Researcher: An isoleucine lies on a strand of the bacterial flagellar protein FlbD, with a tyrosine and two arginines just before it. That patch is our target, and the binder is a nanobody.

Target sequence: MIRVSGLQGRELTLNADLIETIERTPDTIIKLTNERRYIVREAPEEVVRRVIEFRQAILSGPEIIDRSAPPRSPPQ

Starting nanobody: QVQLVESVGGLVQPGDSLRLSCAASGPNVDYYIMAWFRQVPGKEREFVSHIFPRGGTHYADSVEGRFTISRDSAKRTVYLQMNTLAPEDTAAYYCAAIEVDPGTGEYTERPDSWGQGTLVTVSS

Co-folded model of the target and the binder:
Amino acid sequence: MIRVSGLQGRELTLNADLIETIERTPDTIIKLTNERRYIVREAPEEVVRRVIEFRQAILSGPEIIDRSAPPRSPPQ
Amino acid sequence: QVQLVESVGGLVQPGDSLRLSCAASGPNVDYYIMAWFRQVPGKEREFVSHIFPRGGTHYADSVEGRFTISRDSAKRTVYLQMNTLAPEDTAAYYCAAIEVDPGTGEYTERPDSWGQGTLVTVSS
């Protein structure tokens, strides 16, 4: 998930995994794979940077979920 | 509610130039994508060009290099400069507007508003 801003500066969060294209124009246009389209205030380079940062955060820090409270062992 | 009023078209000869204009009025019109479409009688209406709120442009292959879309935000007017006109450019030309959600930036490619159309005839 990445944060972007609409034309009046309101923030919204997009699912970065759905981004199909980011078009380089005076306007930044994000097309999602579900055919939704957004004009956002961020430059294309900034959107790309945020996608990279999001993916790096996913890869660099595995989350360990401890379910030691009376677990039913998975191999039961 | 966006209202669109096109300029008068015309009859021109091959190779001539013509400029169409479209005055747009209504709330939030500065955030709309403005577009031109054209229609030959008996055929489907076809995309010609559009321009995004900050000036990004796209063109149909058949007009790229010959037509230029522009907008004047102060006058709330969009223009279509048509150069090197040919008989196949004869059509009714329509100004169109695509609403963009000013909060989210979300839009579809389907126009929400249309002008009345103006005829451009290029004699053969």

Modeller: That is FlbD's I39, numbering each chain sequentially. The nanobody's CDR3 pairs with that strand, CDR2 meets the target loop around D27, and CDR1 touches the loop at L7 and Q8. All structures and effects on binding here come from computation, with nothing measured. Each nanobody mutant is compared with the parent, the best design so far.

Researcher: Does the I33F+G105R mutant gain or lose affinity?

Modeller: It is predicted to lose a great deal. In the parent, I33 in CDR1 rests on FlbD's I39, and G105 in CDR3 hydrogen-bonds to that residue's backbone. Larger side chains may crowd it, but the mutant has no reliable placement to inspect.

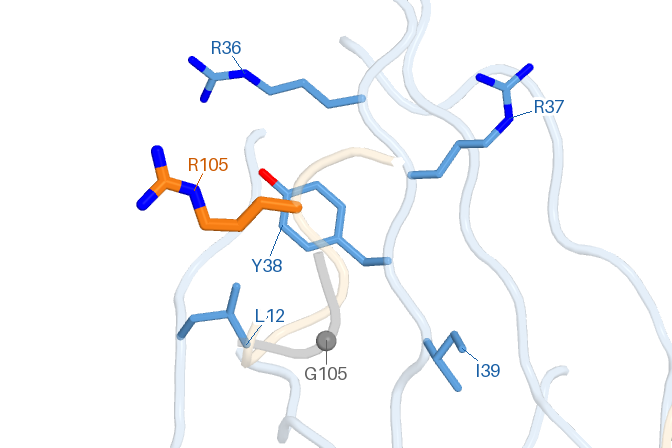
G105R overlaid on the parent's pose near FlbD's L12, Y38 and I39, with the old side chain gray, the new one orange and target residues blue. Only one of the repeated predictions is pictured each time, with dashes for its possible hydrogen bonds; the text follows the consensus of the predictions, so the two can differ.

Researcher: Does R54K+G103D improve the fit?

Modeller: Yes, predicted binding improves, and this becomes the parent. D103 in CDR3 forms a salt bridge with FlbD's R10, which glycine only grazed. K54 in CDR2 keeps arginine's contacts with target P26 and D27, without the close approach to positively charged R41. Either electrostatic change could explain the gain.

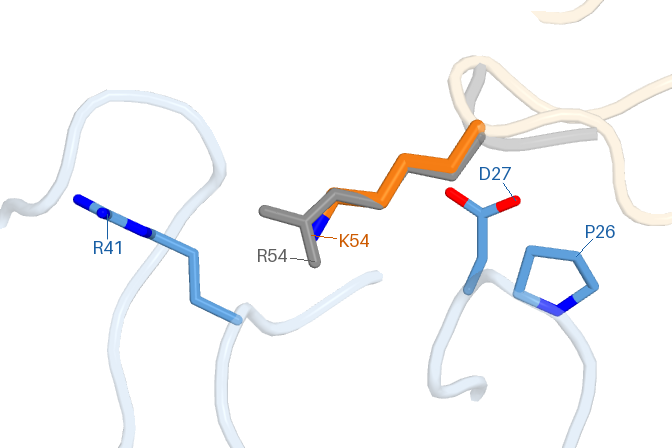
R54K beside FlbD's P26, D27 and R41.

Researcher: What would you expect from P102E+E109K?

Modeller: Roughly unchanged binding, so the parent stays. In CDR3, E102 keeps proline's contacts with FlbD's Q8 but loses a backbone bond to L7. K109 turns a salt bridge with target R37 into a meeting of like charges. The contacts don't explain why this costs so little.

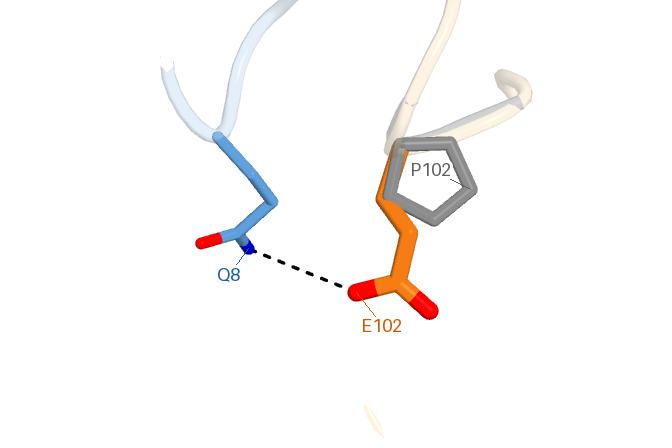
P102E beside FlbD's Q8.

Researcher: Is F52M+G56Y+D103E a weaker or stronger partner?

Modeller: Weaker, the prediction says. E103 preserves the bridge to FlbD's R10, so I suspect CDR2. M52 lacks phenylalanine's contact with target D27, and Y56 gives up glycine's backbone hydrogen bond to D27 to lie against T25 and P26. The nanobody's K54 also loses its bond to D27.

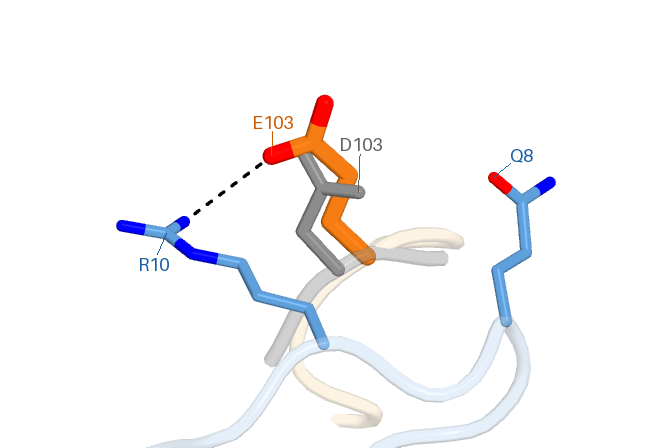
D103E near FlbD's Q8 and R10.

Researcher: Does K54R+G105L reduce the nanobody's hold?

Modeller: No, the modelled hold is about the same, and the parent stays. L105 keeps the backbone bond to FlbD's I39 and adds packing against G6, R10 and L12. Meanwhile, R54 loses contact with target P26, and G56 switches its bond from D27 to T25. Gains and losses may cancel.

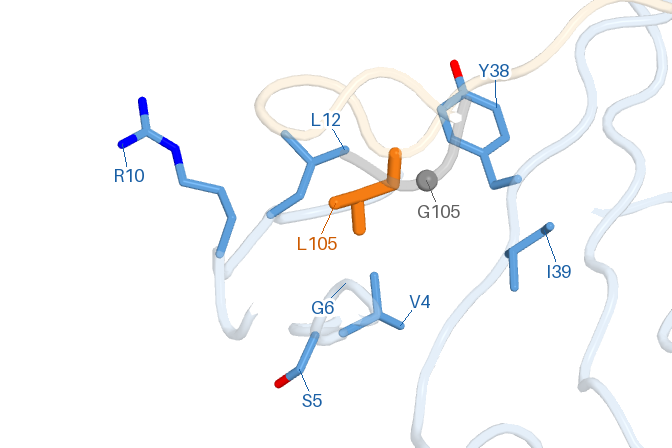
G105L among FlbD's G6, R10, L12 and I39.

Researcher: M34L+G105A: good idea or bad idea for binding?

Modeller: Good idea: predicted affinity rises, and both mutations carry forward. Alanine's methyl group reaches FlbD's hydrophobic L12 while the backbone bond to I39 survives, though the nanobody's P102 loses its backbone bonds to L7 and Q8. Position 34 in CDR1 has no consistent target contact before or after, but could contribute indirectly.

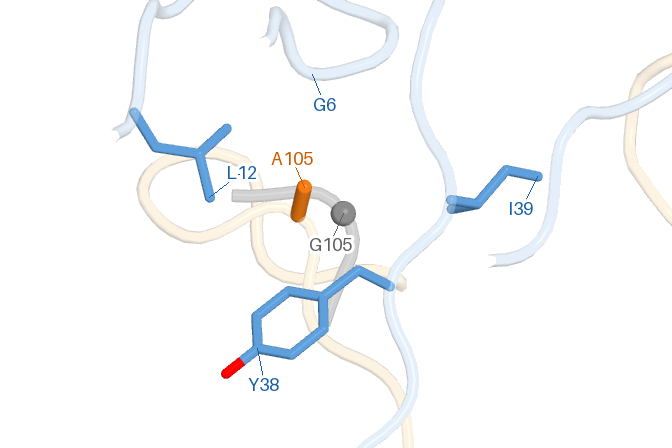
G105A near FlbD's G6, L12, Y38 and I39.

Researcher: Tell me whether F52G+K54H gains or loses affinity.

Modeller: It loses heavily in the prediction. F52's ring covers FlbD's D27, I29 and I39, whereas glycine only brushes D27. H54 adds contact with target L7 and a hydrogen bond to D27, but these apparently cannot replace the hydrophobic packing.

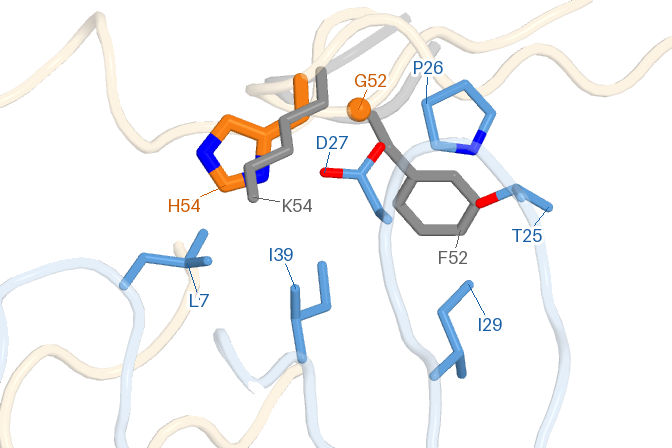
F52G and K54H facing FlbD's L7, D27, I29 and I39.

Researcher: Does G55S+D103G+Y107K improve complementarity?

Modeller: No, computed binding worsens sharply, and no dependable complex emerges. The mutant removes the acid that pairs with FlbD's R10, and swaps the CDR3 ring lying across target I29, R37, Y38 and I39 for a positive charge. It also adds a side chain in CDR2 beside D27. Any of these could be responsible.

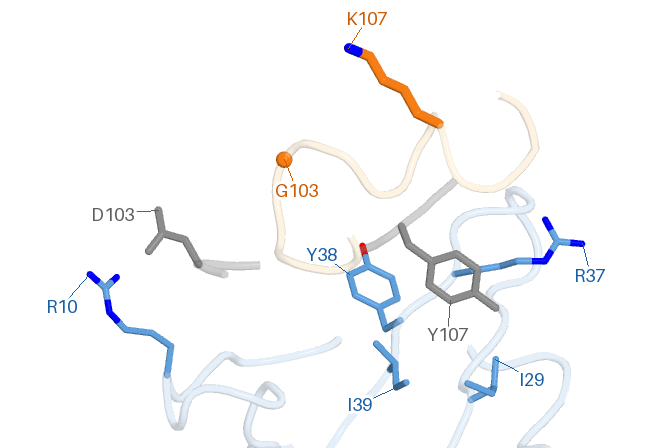
Y107K and D103G overlaid on the parent's pose, with FlbD's R10, I29 and R37 to I39.

Researcher: What should we expect with Y31D+G56F?

Modeller: Much weaker binding, probably, with the docking left uncertain. Y31 in CDR1 leans on FlbD's L7 and Q8, and a short, charged aspartate is a poor substitute beside leucine. Phenylalanine may also disturb the turn where G56 bonds to target D27.

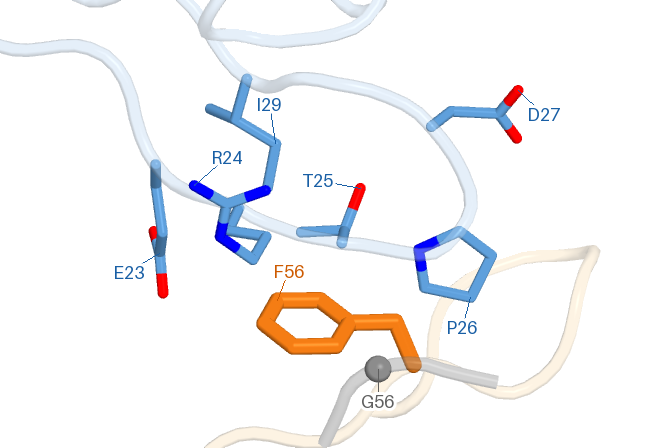
G56F beside FlbD's E23 to D27 and I29.

Researcher: Does G55V+A105M make a weaker or stronger partner?

Modeller: Far weaker by prediction, with no trustworthy pose. A105 touches FlbD's L12, but leucine was tolerated there, so methionine's size is not an obvious culprit. G55 only skims target P26 and D27, yet its turn may need backbone angles that branched valine resists.

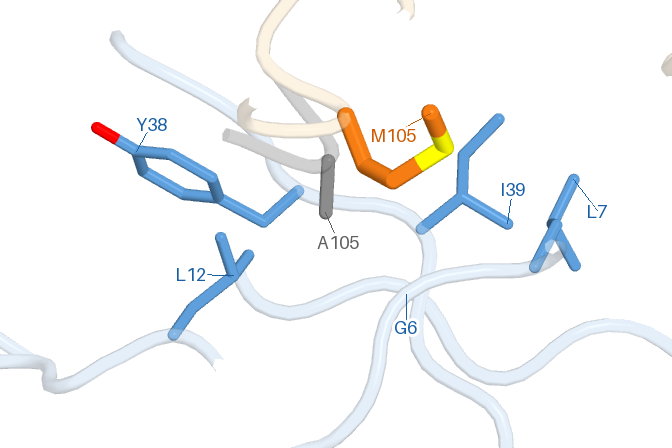
A105M near FlbD's G6, L7, L12 and I39.

Researcher: Does G55N+D103I+E106D loosen the hold?

Modeller: Yes, the predicted hold is greatly reduced. I103 touches FlbD's R10 but cannot form a salt bridge. The shorter D106 in CDR3 keeps its bridge to target R36 but no longer packs against it. N55 adds little contact, and neighbouring K54 slips off target P26. The losses are spread over both loops.

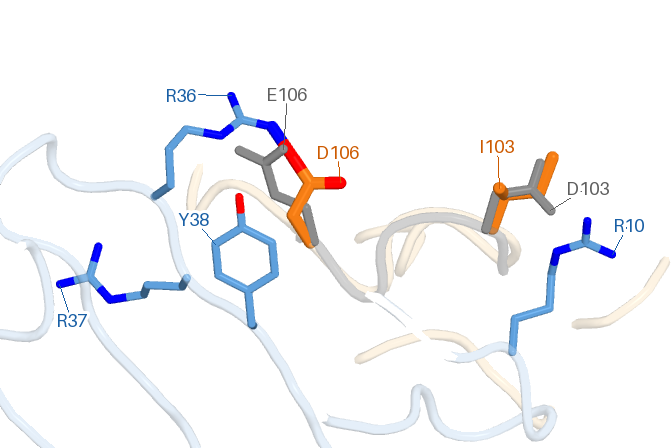
E106D and D103I with FlbD's R10, R36 and Y38.

Researcher: Is P53N+G56V a good or bad idea?

Modeller: Bad idea: computed affinity plunges, and the placement is unreliable. In the parent, P53 meets FlbD's L7 and G56 bonds to D27. Proline and glycine both shape turns, so replacing them may distort CDR2.

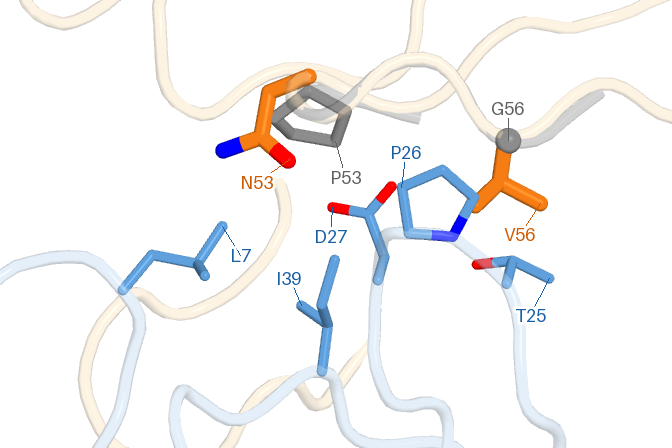
G56V and P53N overlaid on the parent's pose near FlbD's L7 and T25 to D27.

Researcher: Does K54R+A105G+E109K gain affinity or lose it?

Modeller: It loses affinity in the model. R54 sits near FlbD's R41 again, G105 gives up the L12 contact, and K109 faces R37 with a like charge. K54R and E109K each appeared in a mutant with little predicted change, so the missing methyl or the combined charges may matter.

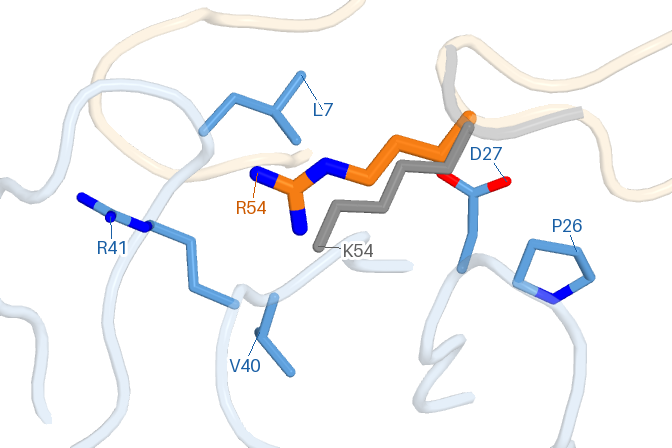
K54R near FlbD's P26, D27 and R41.

Researcher: Does G56W+Y107L improve the fit?

Modeller: No, predicted binding is much worse, without a convincing complex. Leucine is hydrophobic, but may not span FlbD's I29, R37, Y38 and I39 as tyrosine's flat ring does. Tryptophan also brings bulk to the turn that bonds to target D27.

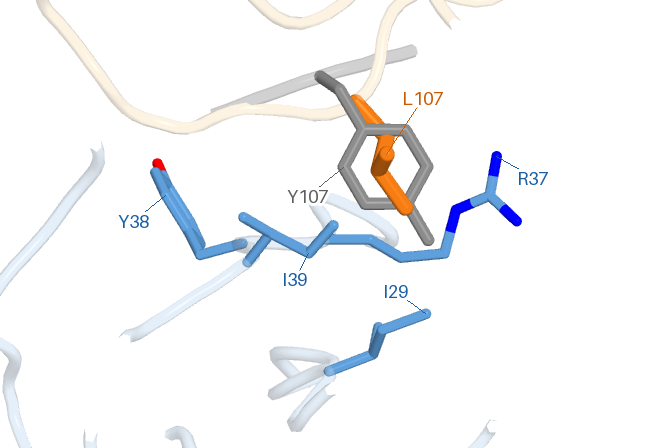
Y107L facing FlbD's I29, R37, Y38 and I39.

Researcher: And what would you expect of F52Y+D103P?

Modeller: Much weaker binding, most likely. P103 hardly reaches FlbD's R10, so that salt bridge goes. Y52 gains contact with target T25 but leaves I39, and Y107 loses I29. The added hydroxyl may shift the ring within this hydrophobic cluster, though proline could account for the drop.

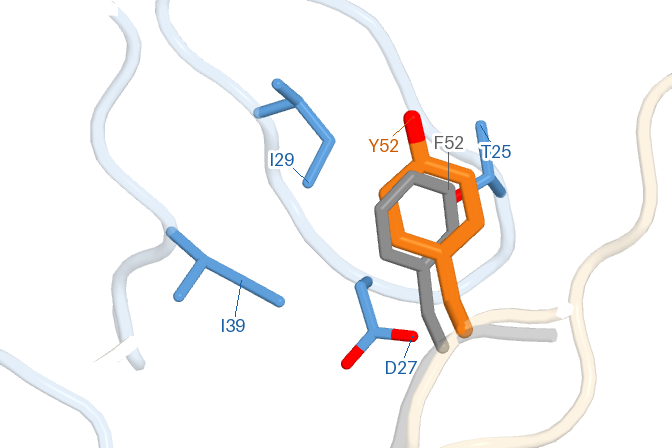
F52Y among FlbD's T25, D27, I29 and I39.

Researcher: Is P53R+D103Y+E106M weaker or stronger?

Modeller: Much weaker, as modelled. Y103 and M106 still lie against FlbD's R10 and R36 respectively, but both salt bridges vanish, suggesting that touching these arginines is not enough. R53 loses proline's contact with target L7, and Y31 leaves L7 and Q8. A new bridge from K54 to target D27 does not rescue it.

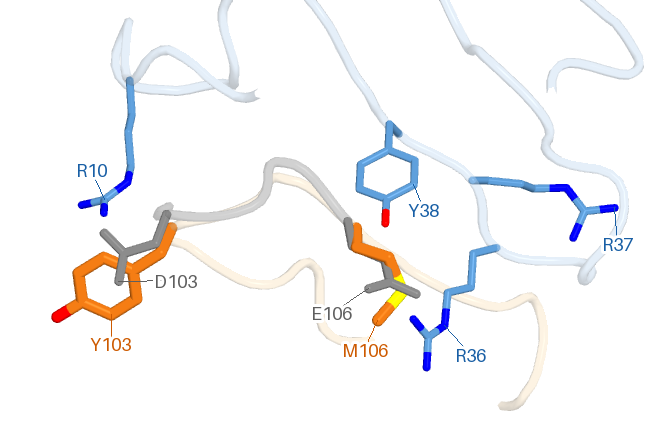
E106M and D103Y with FlbD's R10, R36 and Y38.

Researcher: Does P53H+G56R+E109Q reduce the hold?

Modeller: Yes, the computed hold is reduced. H53 still meets FlbD's L7. R56 keeps the D27 bond and adds a salt bridge to target E23 and hydrogen bonds to the R24 and T25 backbone, while Q109 loses the bridge to R37. Since reversing that charge was tolerated once, strain in CDR2 is plausible, but the contacts don't settle it.

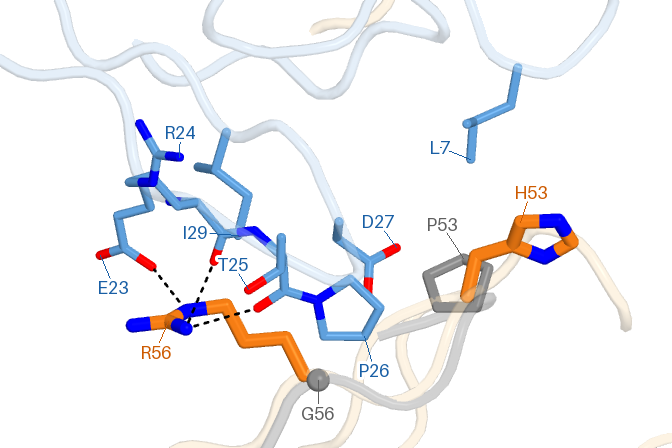
G56R and P53H near FlbD's L7 and E23 to D27.

Researcher: H58I+Y107R: good or bad for binding?

Modeller: Bad, with a steep predicted drop and no credible pose. Isoleucine cannot make the hydrogen bond that H58 in CDR2 offers FlbD's E23. Arginine replaces Y107's ring with a positive charge beside target R37 and two isoleucines, probably a poor match.

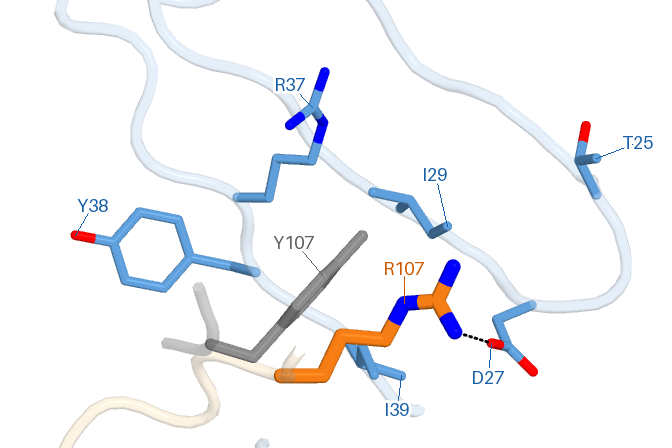
Y107R facing FlbD's I29, R37, Y38 and I39.

Researcher: Does T104S+Y107F+E109D gain or lose affinity?

Modeller: It is predicted to gain, and becomes the parent. F107 keeps tyrosine's packing and its backbone bond to FlbD's R37, so the hydroxyl seems dispensable. D109 still bridges to R37, and S104, like threonine, only grazes target L12 and Y38. The nanobody's N28 gains contact with target Q8, while H58 loses its bond to E23. No single mutation clearly explains the gain.

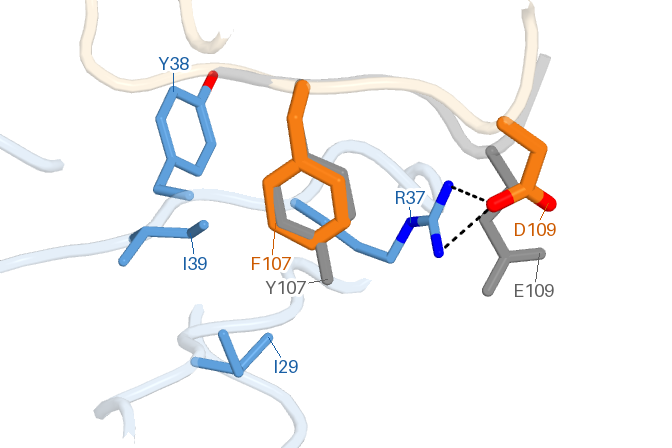
Y107F and E109D with FlbD's I29, R37, Y38 and I39.

Researcher: Which design is best overall?

Modeller: That one, carrying M34L+R54K+G103D+T104S+G105A+Y107F+E109D. It is predicted to bind far better than the starting nanobody, with a confidently modelled interface.

Final nanobody: QVQLVESVGGLVQPGDSLRLSCAASGPNVDYYILAWFRQVPGKEREFVSHIFPKGGTHYADSVEGRFTISRDSAKRTVYLQMNTLAPEDTAAYYCAAIEVDPDSAEFTDRPDSWGQGTLVTVSS

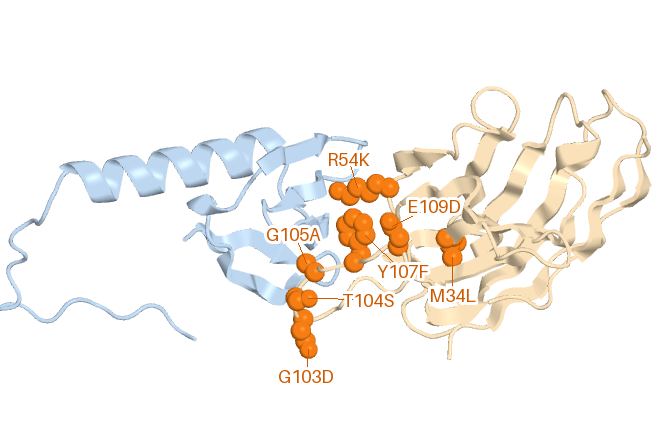
The whole final complex, with FlbD pale blue, the nanobody pale orange and side chains that differ from the start as orange spheres.

Researcher: What does FlbD want from a binder?

Modeller: The predictions favor a hydrophobic centre with acids around it. Phenylalanine at nanobody position 52 and an aromatic ring at 107 cover target I29 and I39, with I33 and V100 also on I39. The backbones of 105 and 107 pair with that strand, and alanine at 105 reaches L12. Acids at 103, 106 and 109 meet target R10, R36 and R37, with the evidence weakest for 109. Y31 and P53 lie against target L7, while K54, G55 and G56 offer backbone bonds to the D27 loop.

They disfavor losing either central ring, removing the acid at 103, or replacing the proline and glycines of that CDR2 turn, even when contacts are gained. Every mutant changes several residues, so these preferences are inferred from combinations.